# Mutating a minibinder against a CheX-like domain

A methionine on one of the target's helices marked this site, its flexible, greasy side chain lying among other methionines, leucines and a few acidic residues. The target was a chemotaxis phosphatase CheX-like domain-containing protein from Desulfuromonadaceae, and the binder was a helical minibinder of 68 residues.

Target sequence: MDFSAAIIDATSDVFSTMIMLDAIPGSPLTEKMLSFNESISGMLGFSGDIKGMLRIHCPDRVAMAITGSLLGMEVDQIDDDVNDAIGEIANMVAGGLKVNLAKHNKSIELSIPTAIGGKFYTVHSLARAERVTIPFAMAAGQMLVELEFVSAK

Starting binder: MKEKLKLFRDLIKKFKKANLSKEEAKAFYKFIKKEIKEILKTIKDEEERKEWKELGKELRKLVFKLLR

Folding the sequences together gives this model.
């Protein structure tokens, strides 16, 4: 299974149908540690035939643009609406991934999404898991969609 | 304004039961999203605004599921 293609398909579908913003995928990133400034990360775990974590990392401006488009209103600050919207997007992308996995006879269950944010933070992989990180270019900046998983079973 | 909220909730429920094409679902989504946007411009009460935002979330969940 090509997880890069699966991430691109799921993310592009959400952005074209639900958010209605352009998000142009780039080449997978190979960095082991990711650093974020003034950003929000939406994330959720999954378990089943494959287990791991899906994360969506947005600079604040990108998160506000996504939220504004989703709600149909101007968004100019980070608040509960932005955090909720980023969690909602993570859930929709994971839902698209779940459908793709089902086509390959793999079943997963999704956890409740969580959003974190701050002025500066890093994300480290502490396990020997597979990881695929796809950057998406948007007018407001770069968004990352990260899949970290254990593929053995 | 509660009456209008109830009408939109009922409309979304009827939409869920309908066997709409993907194009019809996209059109419905755009229509209701636009109506919610216009209503949110006029509401100042935070509890009313929260109710309409939650309706938008229900709409998005339904439409995303139908388009998959």
């Amino acid at each position: 299974m090509d997880f890069s293609a699966a991430i691109i398909d799921a993310t592009s579908d959400v952005f074209s149908t639900m958010i209605m913003l352009d998000a142009i995928p780039g080449s997978p990133l190979t960095e082991k540690m990711l650093s974020f400034n003034e950003s929000i990360s939406g994330m959720l775990g999954f378990s089943g035939d494959i287990k791991g974590m899906l994360r969506i990392h947005c600079p604040d401006r990108v998160a506000m643009a996504i939220t504004g488009s989703l709600l149909g209103m101007e968004v100019d600050q980070i608040d509960d609406d932005v955090n909720d919207a980023i969690g909602e997007i993570a859930n929709m992308v994971a839902g698209g991934l779940k459908v793709n996995l089902a086509k390959h006879n793999k079943s997963i269950e999704l956890s409740i999404p969580t959003a974190i944010g701050g002025k500066f933070y890093t994300v480290h992989s502490l396990a020997r898991a597979e990881r695929v990180t796809i950057p998406f270019a948007m007018a407001a900046g770069q968004m990352l969609v990260e899949l970290e998983f254990v593929s053995a079973k | 304004m509660k009456e209008k909220l109830k009408l939109f909730r009922d409309l979304i429920k009827k939409f869920k039961k309908a066997n709409l094409s993907k194009e019809e679902a996209k059109a419905f989504y755009k229509f209701i999203k636009k109506e919610i946007k216009e209503i949110l411009k006029t509401i100042k009460d935070e509890e009313e605004r929260k109710e309409w935002k939650e309706l938008g979330k229900e709409l998005r969940k339904l439409v995303f599921k139908l388009l998959r």

Every structure and binding effect here was computed, and none was measured. Each mutant was made from the best design so far, called the parent. The starting binder could not be placed reliably on the target.

## Glycine in place of Arg49

When glycine replaced Arg49 in the binder's third helix, what we saw was looser predicted binding. Neither version docked reliably, so contacts could not explain it, though glycine may have weakened the helix. The parent stayed.

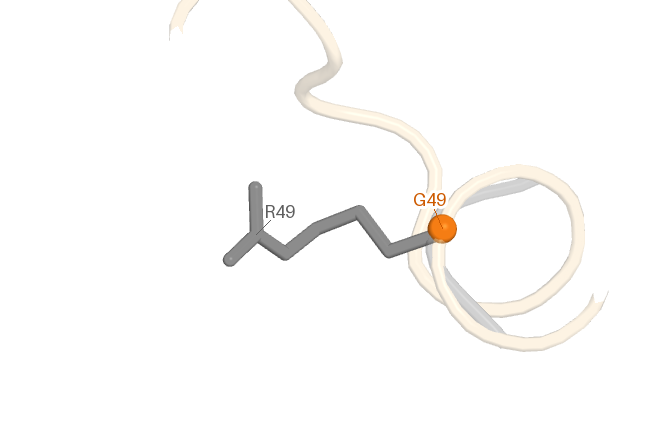
Glycine (orange) in place of Arg49 (gray), with the old binder laid onto the new pose and no target residue (blue in other close-ups) near enough to draw. The close-ups each come from a single predicted structure, whose polar contacts are dashed; the text follows the consensus of the predictions, so the two can differ.

## Aspartate in place of Lys53

The change to aspartate in place of Lys53 hurt predicted binding and was dropped. It reversed a charge on helix 3 and brought in a poor helix former. Without a dependable pose, either could have been responsible.

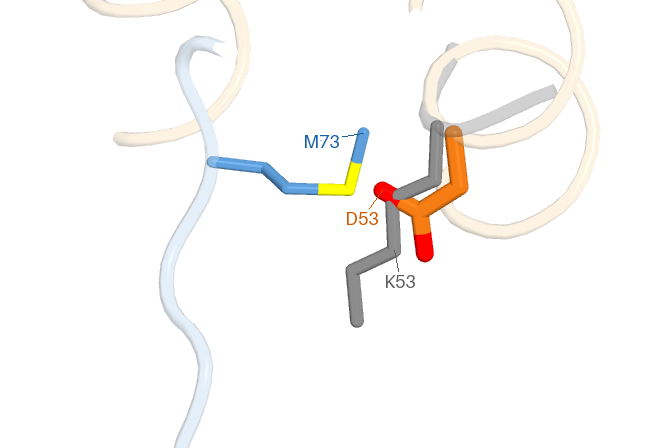
Aspartate in place of Lys53, with target Met73 and the old binder laid onto the new pose.

## Glutamine in place of Lys30

Once glutamine stood in place of Lys30, the binder was predicted to grip more loosely than the parent. This helix 2 position stayed polar but lost its charge. Docking remained uncertain, leaving the cause open, and lysine was kept.

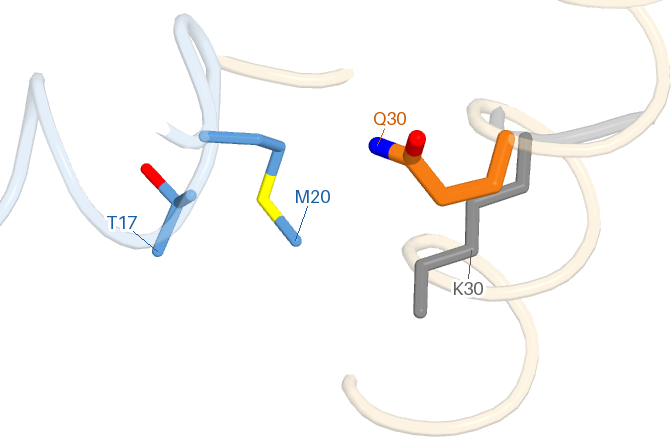
Glutamine in place of Lys30, with target Thr17 and Met20.

## Methionine in place of Lys57

Swapping in methionine for Lys57 left a weaker predicted binder, which was set aside. Methionine kept much of lysine's reach on helix 3, so the charge may have mattered, though no trustworthy contacts confirmed that.

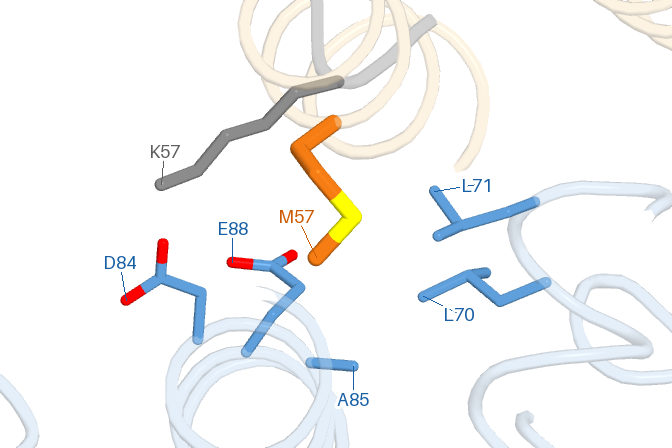
Methionine in place of Lys57, with target Leu70, Leu71, Asp84, Ala85 and Glu88.

## Valine in place of Arg60

With valine in place of Arg60, computed affinity held about steady, and the parent stayed. A long cation on helix 3 became a short, branched hydrophobe. Neither binder had a settled pose, so there may have been little to lose.

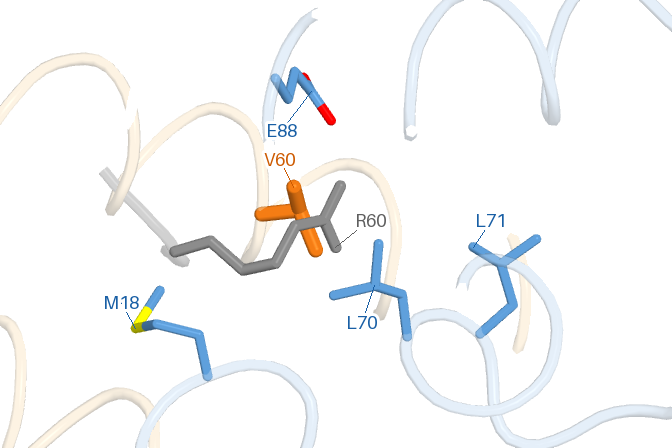
Valine in place of Arg60, with target Met18, Leu70, Leu71 and Glu88.

## Arginine in place of Lys37

When arginine replaced Lys37, modelled binding stayed about level. Keeping a long, positive side chain on helix 2 plausibly changed little. The binder's placement was still unresolved, and the mutation was not kept.

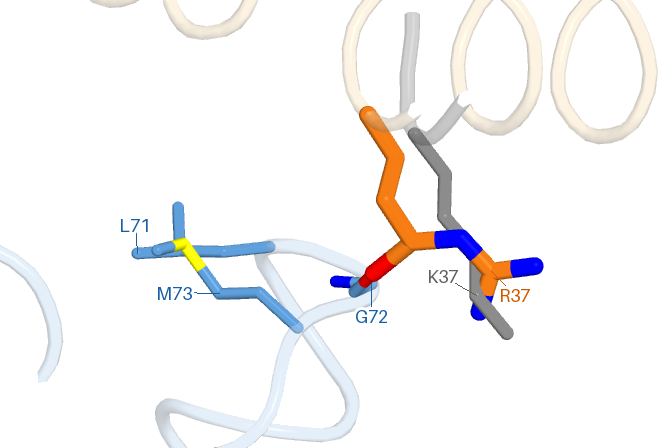
Arginine in place of Lys37, with target Leu71, Gly72 and Met73.

## Tyrosine in place of Lys30

The change to tyrosine in place of Lys30 was roughly neutral for predicted binding and was not adopted. No reliable contacts emerged. Since tyrosine also removed this helix 2 charge, charge loss alone seemed a poor explanation for the glutamine result.

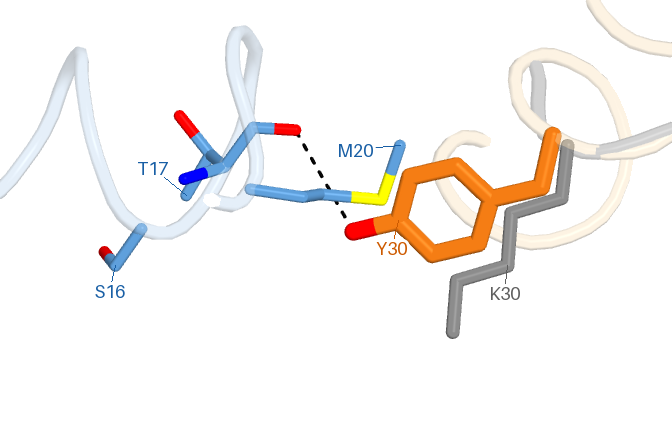
Tyrosine in place of Lys30, with target Ser16, Thr17 and Met20.

## Isoleucine in place of Lys37

Once isoleucine stood in place of Lys37, the modelled grip was looser than the parent's, so lysine stayed. Arginine's tolerance suggested that this helix 2 position preferred length or positive charge, but there was no firm pose to check against.

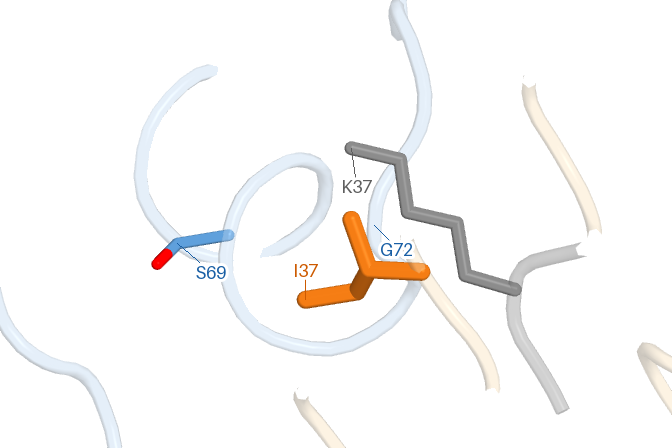
Isoleucine in place of Lys37, with target Ser69 and Gly72.

## Arginine in place of Lys53

Swapping in arginine for Lys53 gave a weaker predicted binder, and the parent stayed. The charge on helix 3 was preserved, so arginine's broader tip may have been the problem. Docking was too uncertain to say.

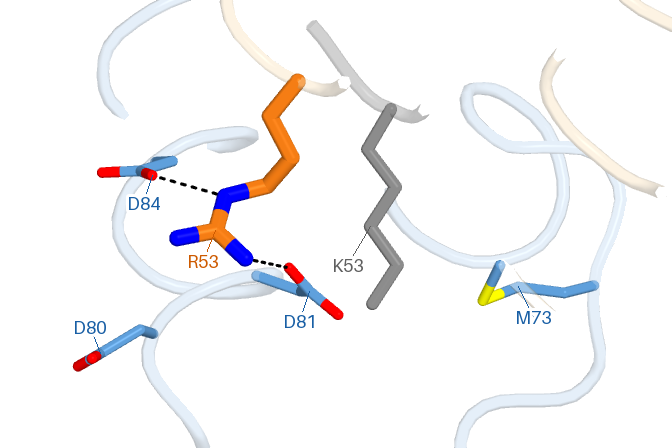
Arginine in place of Lys53, with target Met73, Asp80, Asp81 and Asp84.

## Phenylalanine in place of Lys53

With phenylalanine in place of Lys53, computed affinity fell, again without a credible pose. Acidic, basic and aromatic replacements had now all been discarded, suggesting that lysine's slim shape and charge together suited this position.

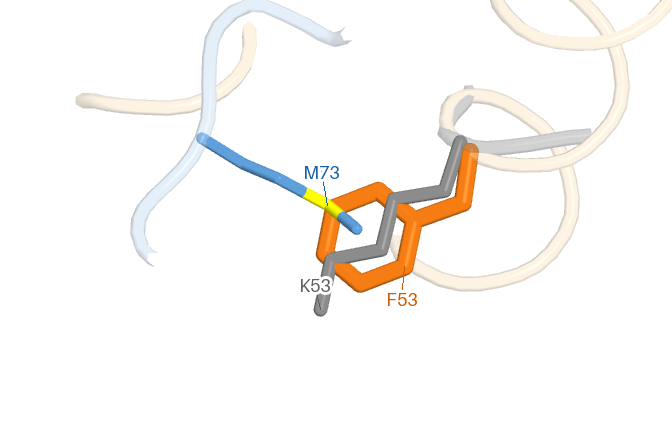
Phenylalanine in place of Lys53, with target Met73 and the old binder laid onto the new pose.

## Asparagine in place of Lys57

When asparagine replaced Lys57, the prediction was looser binding, and the mutant was dropped. Contacts offered no explanation, but both a greasy and a polar replacement had lost ground, consistent with a role for the positive charge.

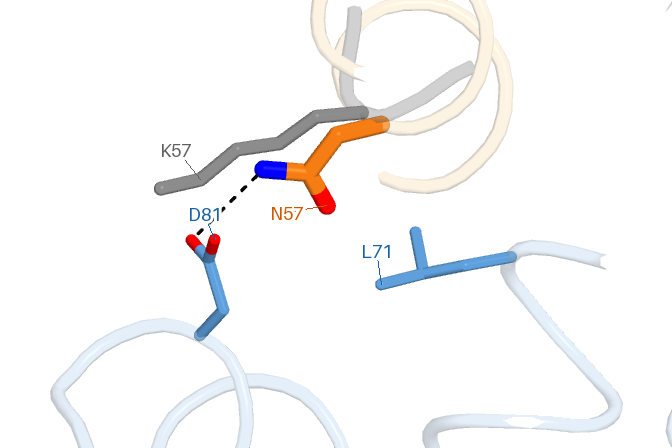
Asparagine in place of Lys57, with target Leu71 and Asp81 and the old binder laid onto the new pose.

## Aspartate in place of Tyr29

The change to aspartate in place of Tyr29 hurt modelled binding and was rejected. Trading an aromatic ring on helix 2 for a small acid may have removed useful packing surface, although neither binder docked convincingly.

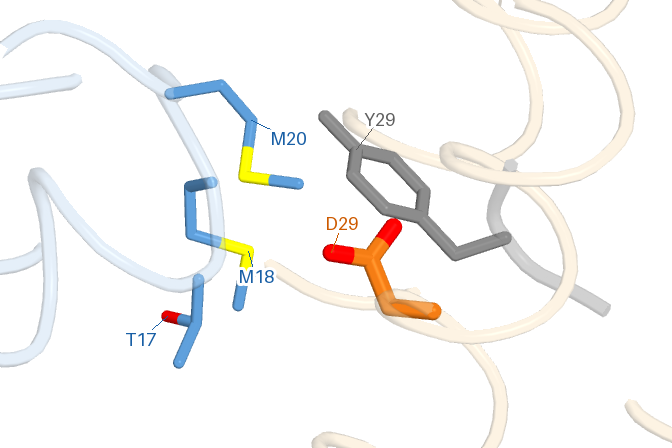
Aspartate in place of Tyr29, with target Thr17, Met18 and Met20.

## Glutamine in place of Arg60

Once glutamine stood in place of Arg60, the binder was expected to hold the target more loosely than the parent, which stayed. Valine had removed the same charge without evident cost, and the uncertain poses did not explain the difference.

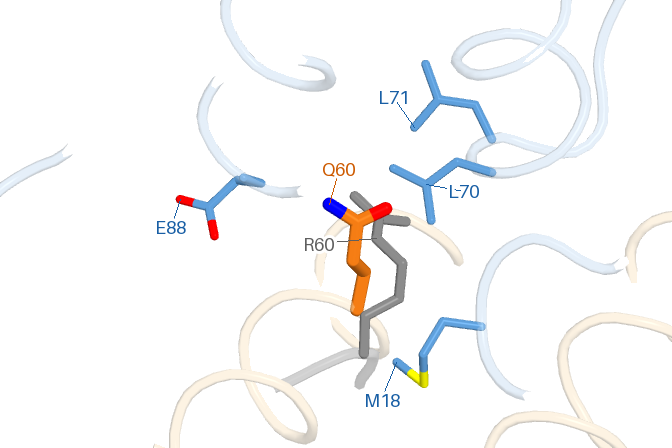
Glutamine in place of Arg60, with target Met18, Leu70, Leu71 and Glu88.

## Glutamate in place of Val63

Swapping in glutamate for Val63 left a weaker predicted binder, so valine was retained. Burying a carboxylate is costly, which could have mattered at this hydrophobic helix 3 position, but no dependable pose supported that reading.

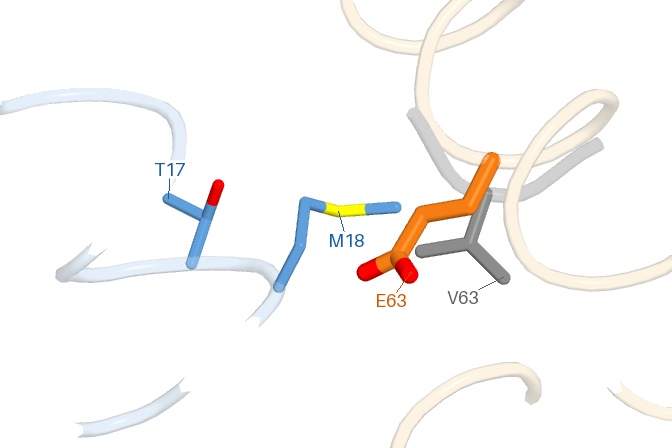
Glutamate in place of Val63, with target Thr17 and Met18.

## Methionine in place of Lys33

With methionine in place of Lys33, predicted affinity rose sharply, and this mutant became the parent. The lysine version had no reliable placement, whereas this one settled onto the target, with Met33 on helix 2 just grazing target Leu70.

So light a contact did not explain so large a gain. One possibility was that lysine's charge had kept this face of the binder away from the target's hydrophobic patch. Methionine, similar in length but uncharged, would have been much easier to shield from water there.

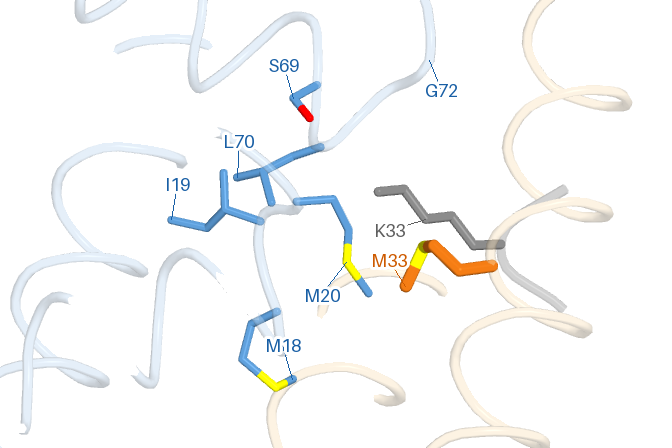
Methionine in place of Lys33, with target Met18, Ile19, Met20, Ser69, Leu70 and Gly72.

## Tyrosine in place of Arg60

When tyrosine replaced Arg60 in the Met33 parent, what we saw was far looser predicted binding. Arginine had lain against target Met18, Leu70 and Glu88 and formed a salt bridge with that glutamate. The mutant could no longer be placed with confidence and was discarded.

Arginine probably suited this boundary between greasy and acidic surface because it offered both a hydrocarbon stem and a charged tip. A rigid, neutral ring could not supply the salt bridge. Valine's earlier tolerance had come in a binder with no settled interface to disrupt.

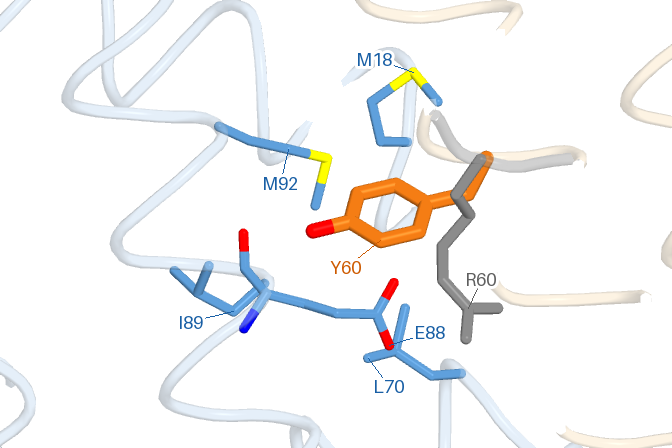
Tyrosine in place of Arg60, with the mutant laid onto the parent's pose beside target Met18, Leu70, Glu88, Ile89 and Met92.

## Tryptophan in place of Phe64

The change to tryptophan in place of Phe64 helped predicted binding and was carried forward with Met33. From helix 3, phenylalanine had rested against target Met18, Met92 and Gly95. Tryptophan kept both methionines, gave up Gly95, reached Asp13 and Val14, and hydrogen-bonded to the backbone of Met92. The larger ring and its NH donor, which phenylalanine lacks, plausibly accounted for the gain.

Other contacts shifted too. Binder Arg68 lost its salt bridge to target Asp13 and its hydrogen bond to Thr17, settling instead against Gly95 and Val99, while binder Tyr29 lost contact with target Met20. The predicted improvement was the net result of these exchanges.

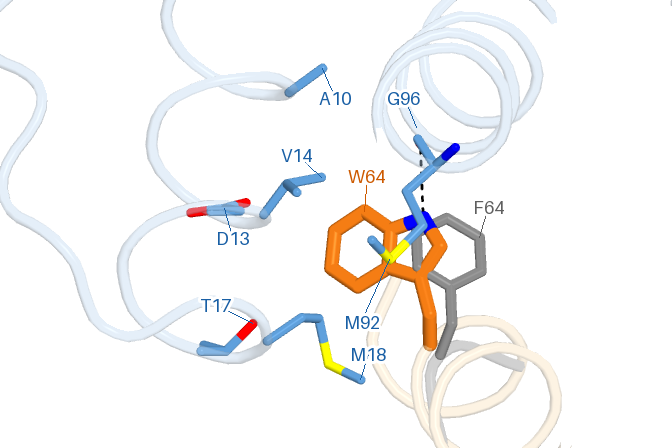
Tryptophan in place of Phe64, with target Ala10, Asp13, Val14, Thr17, Met18, Met92 and Gly96.

## Tyrosine in place of Arg60, alongside Trp64

Once tyrosine stood in place of Arg60 in this background, the modelled grip was far looser than the parent's. Arginine had again contacted target Met18 and Leu70 and paired with Glu88, and tyrosine again left no dependable pose. The tryptophan about one helical turn away evidently could not compensate, and arginine stayed.

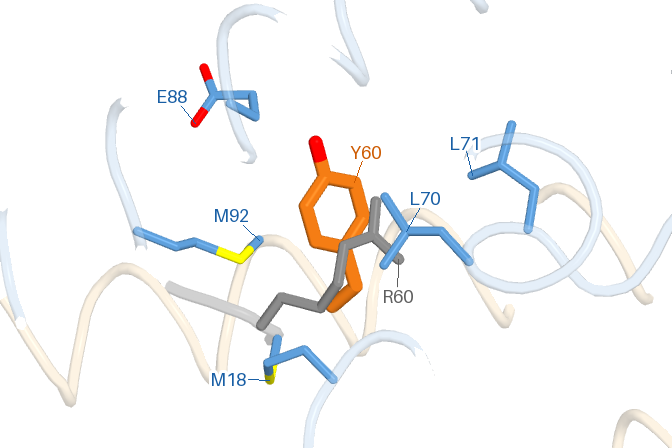
Tyrosine in place of Arg60, with target Met18, Leu70, Leu71, Glu88 and Met92.

## Leucine in place of Arg49

With leucine in place of Arg49, computed affinity held about steady, and the parent was kept. Arginine had only brushed target Met73, and leucine made no consistent target contact. Binder Leu40 gained contact with target Leu71 without clear benefit. Position 49 therefore looked peripheral, and because leucine favors helices, the result fitted the idea that glycine had hurt through the backbone.

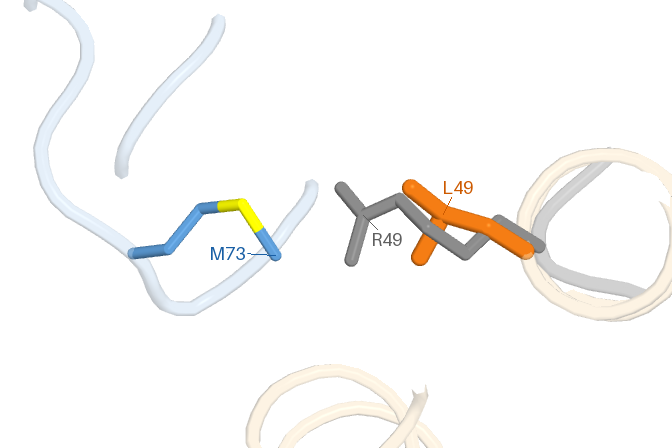
Leucine in place of Arg49, with target Met73.

## What the predictions favored

The best design carried methionine in place of Lys33 and tryptophan in place of Phe64. It was predicted to bind far better than the start, with a confidently modelled interface.

Final binder: MKEKLKLFRDLIKKFKKANLSKEEAKAFYKFIMKEIKEILKTIKDEEERKEWKELGKELRKLVWKLLR

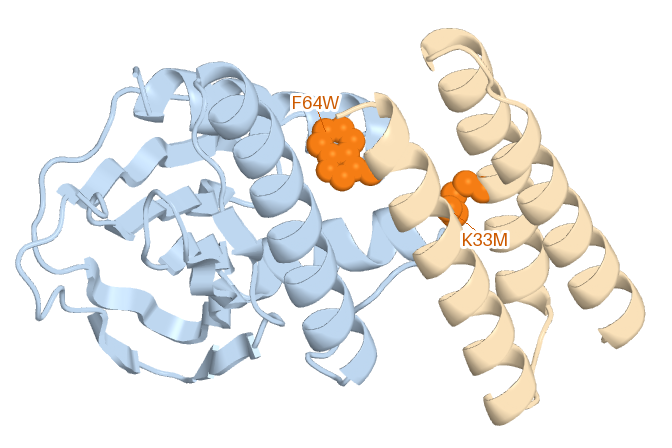
The final complex, with the target pale blue, the binder pale orange, and the mutated side chains Met33 and Trp64 as orange spheres.

The predictions favored hydrophobic cover for target Met18, supplied by binder Tyr29, Arg60, Val63 and Trp64. Aromatic side chains that could also donate a hydrogen bond suited positions 29 and 64, which bonded to the backbones of target Met18 and Met92, respectively. Nonpolar valine suited position 63, and uncharged methionine at 33 gave the largest predicted gain despite little direct contact.

Around that patch, long positive side chains were favored. Binder Arg60 and Lys53 formed salt bridges with target Glu88 and Asp81, respectively, and binder Lys57 lay against Glu88. Binder Lys37 hydrogen-bonded to the backbone of target Ser69 while touching Leu71 and Gly72. Binder Lys30 met target Met20, and binder Arg68 met target Gly95 and Val99.

The clearest things to avoid in the binder were lysine at 33 and tyrosine at 60. More tentatively, since those mutants never docked reliably, the predictions disfavored acids at 29 and 63, glutamine at 30 and 60, isoleucine at 37 and glycine at 49, and they preferred lysine to every replacement tried at 53 and 57.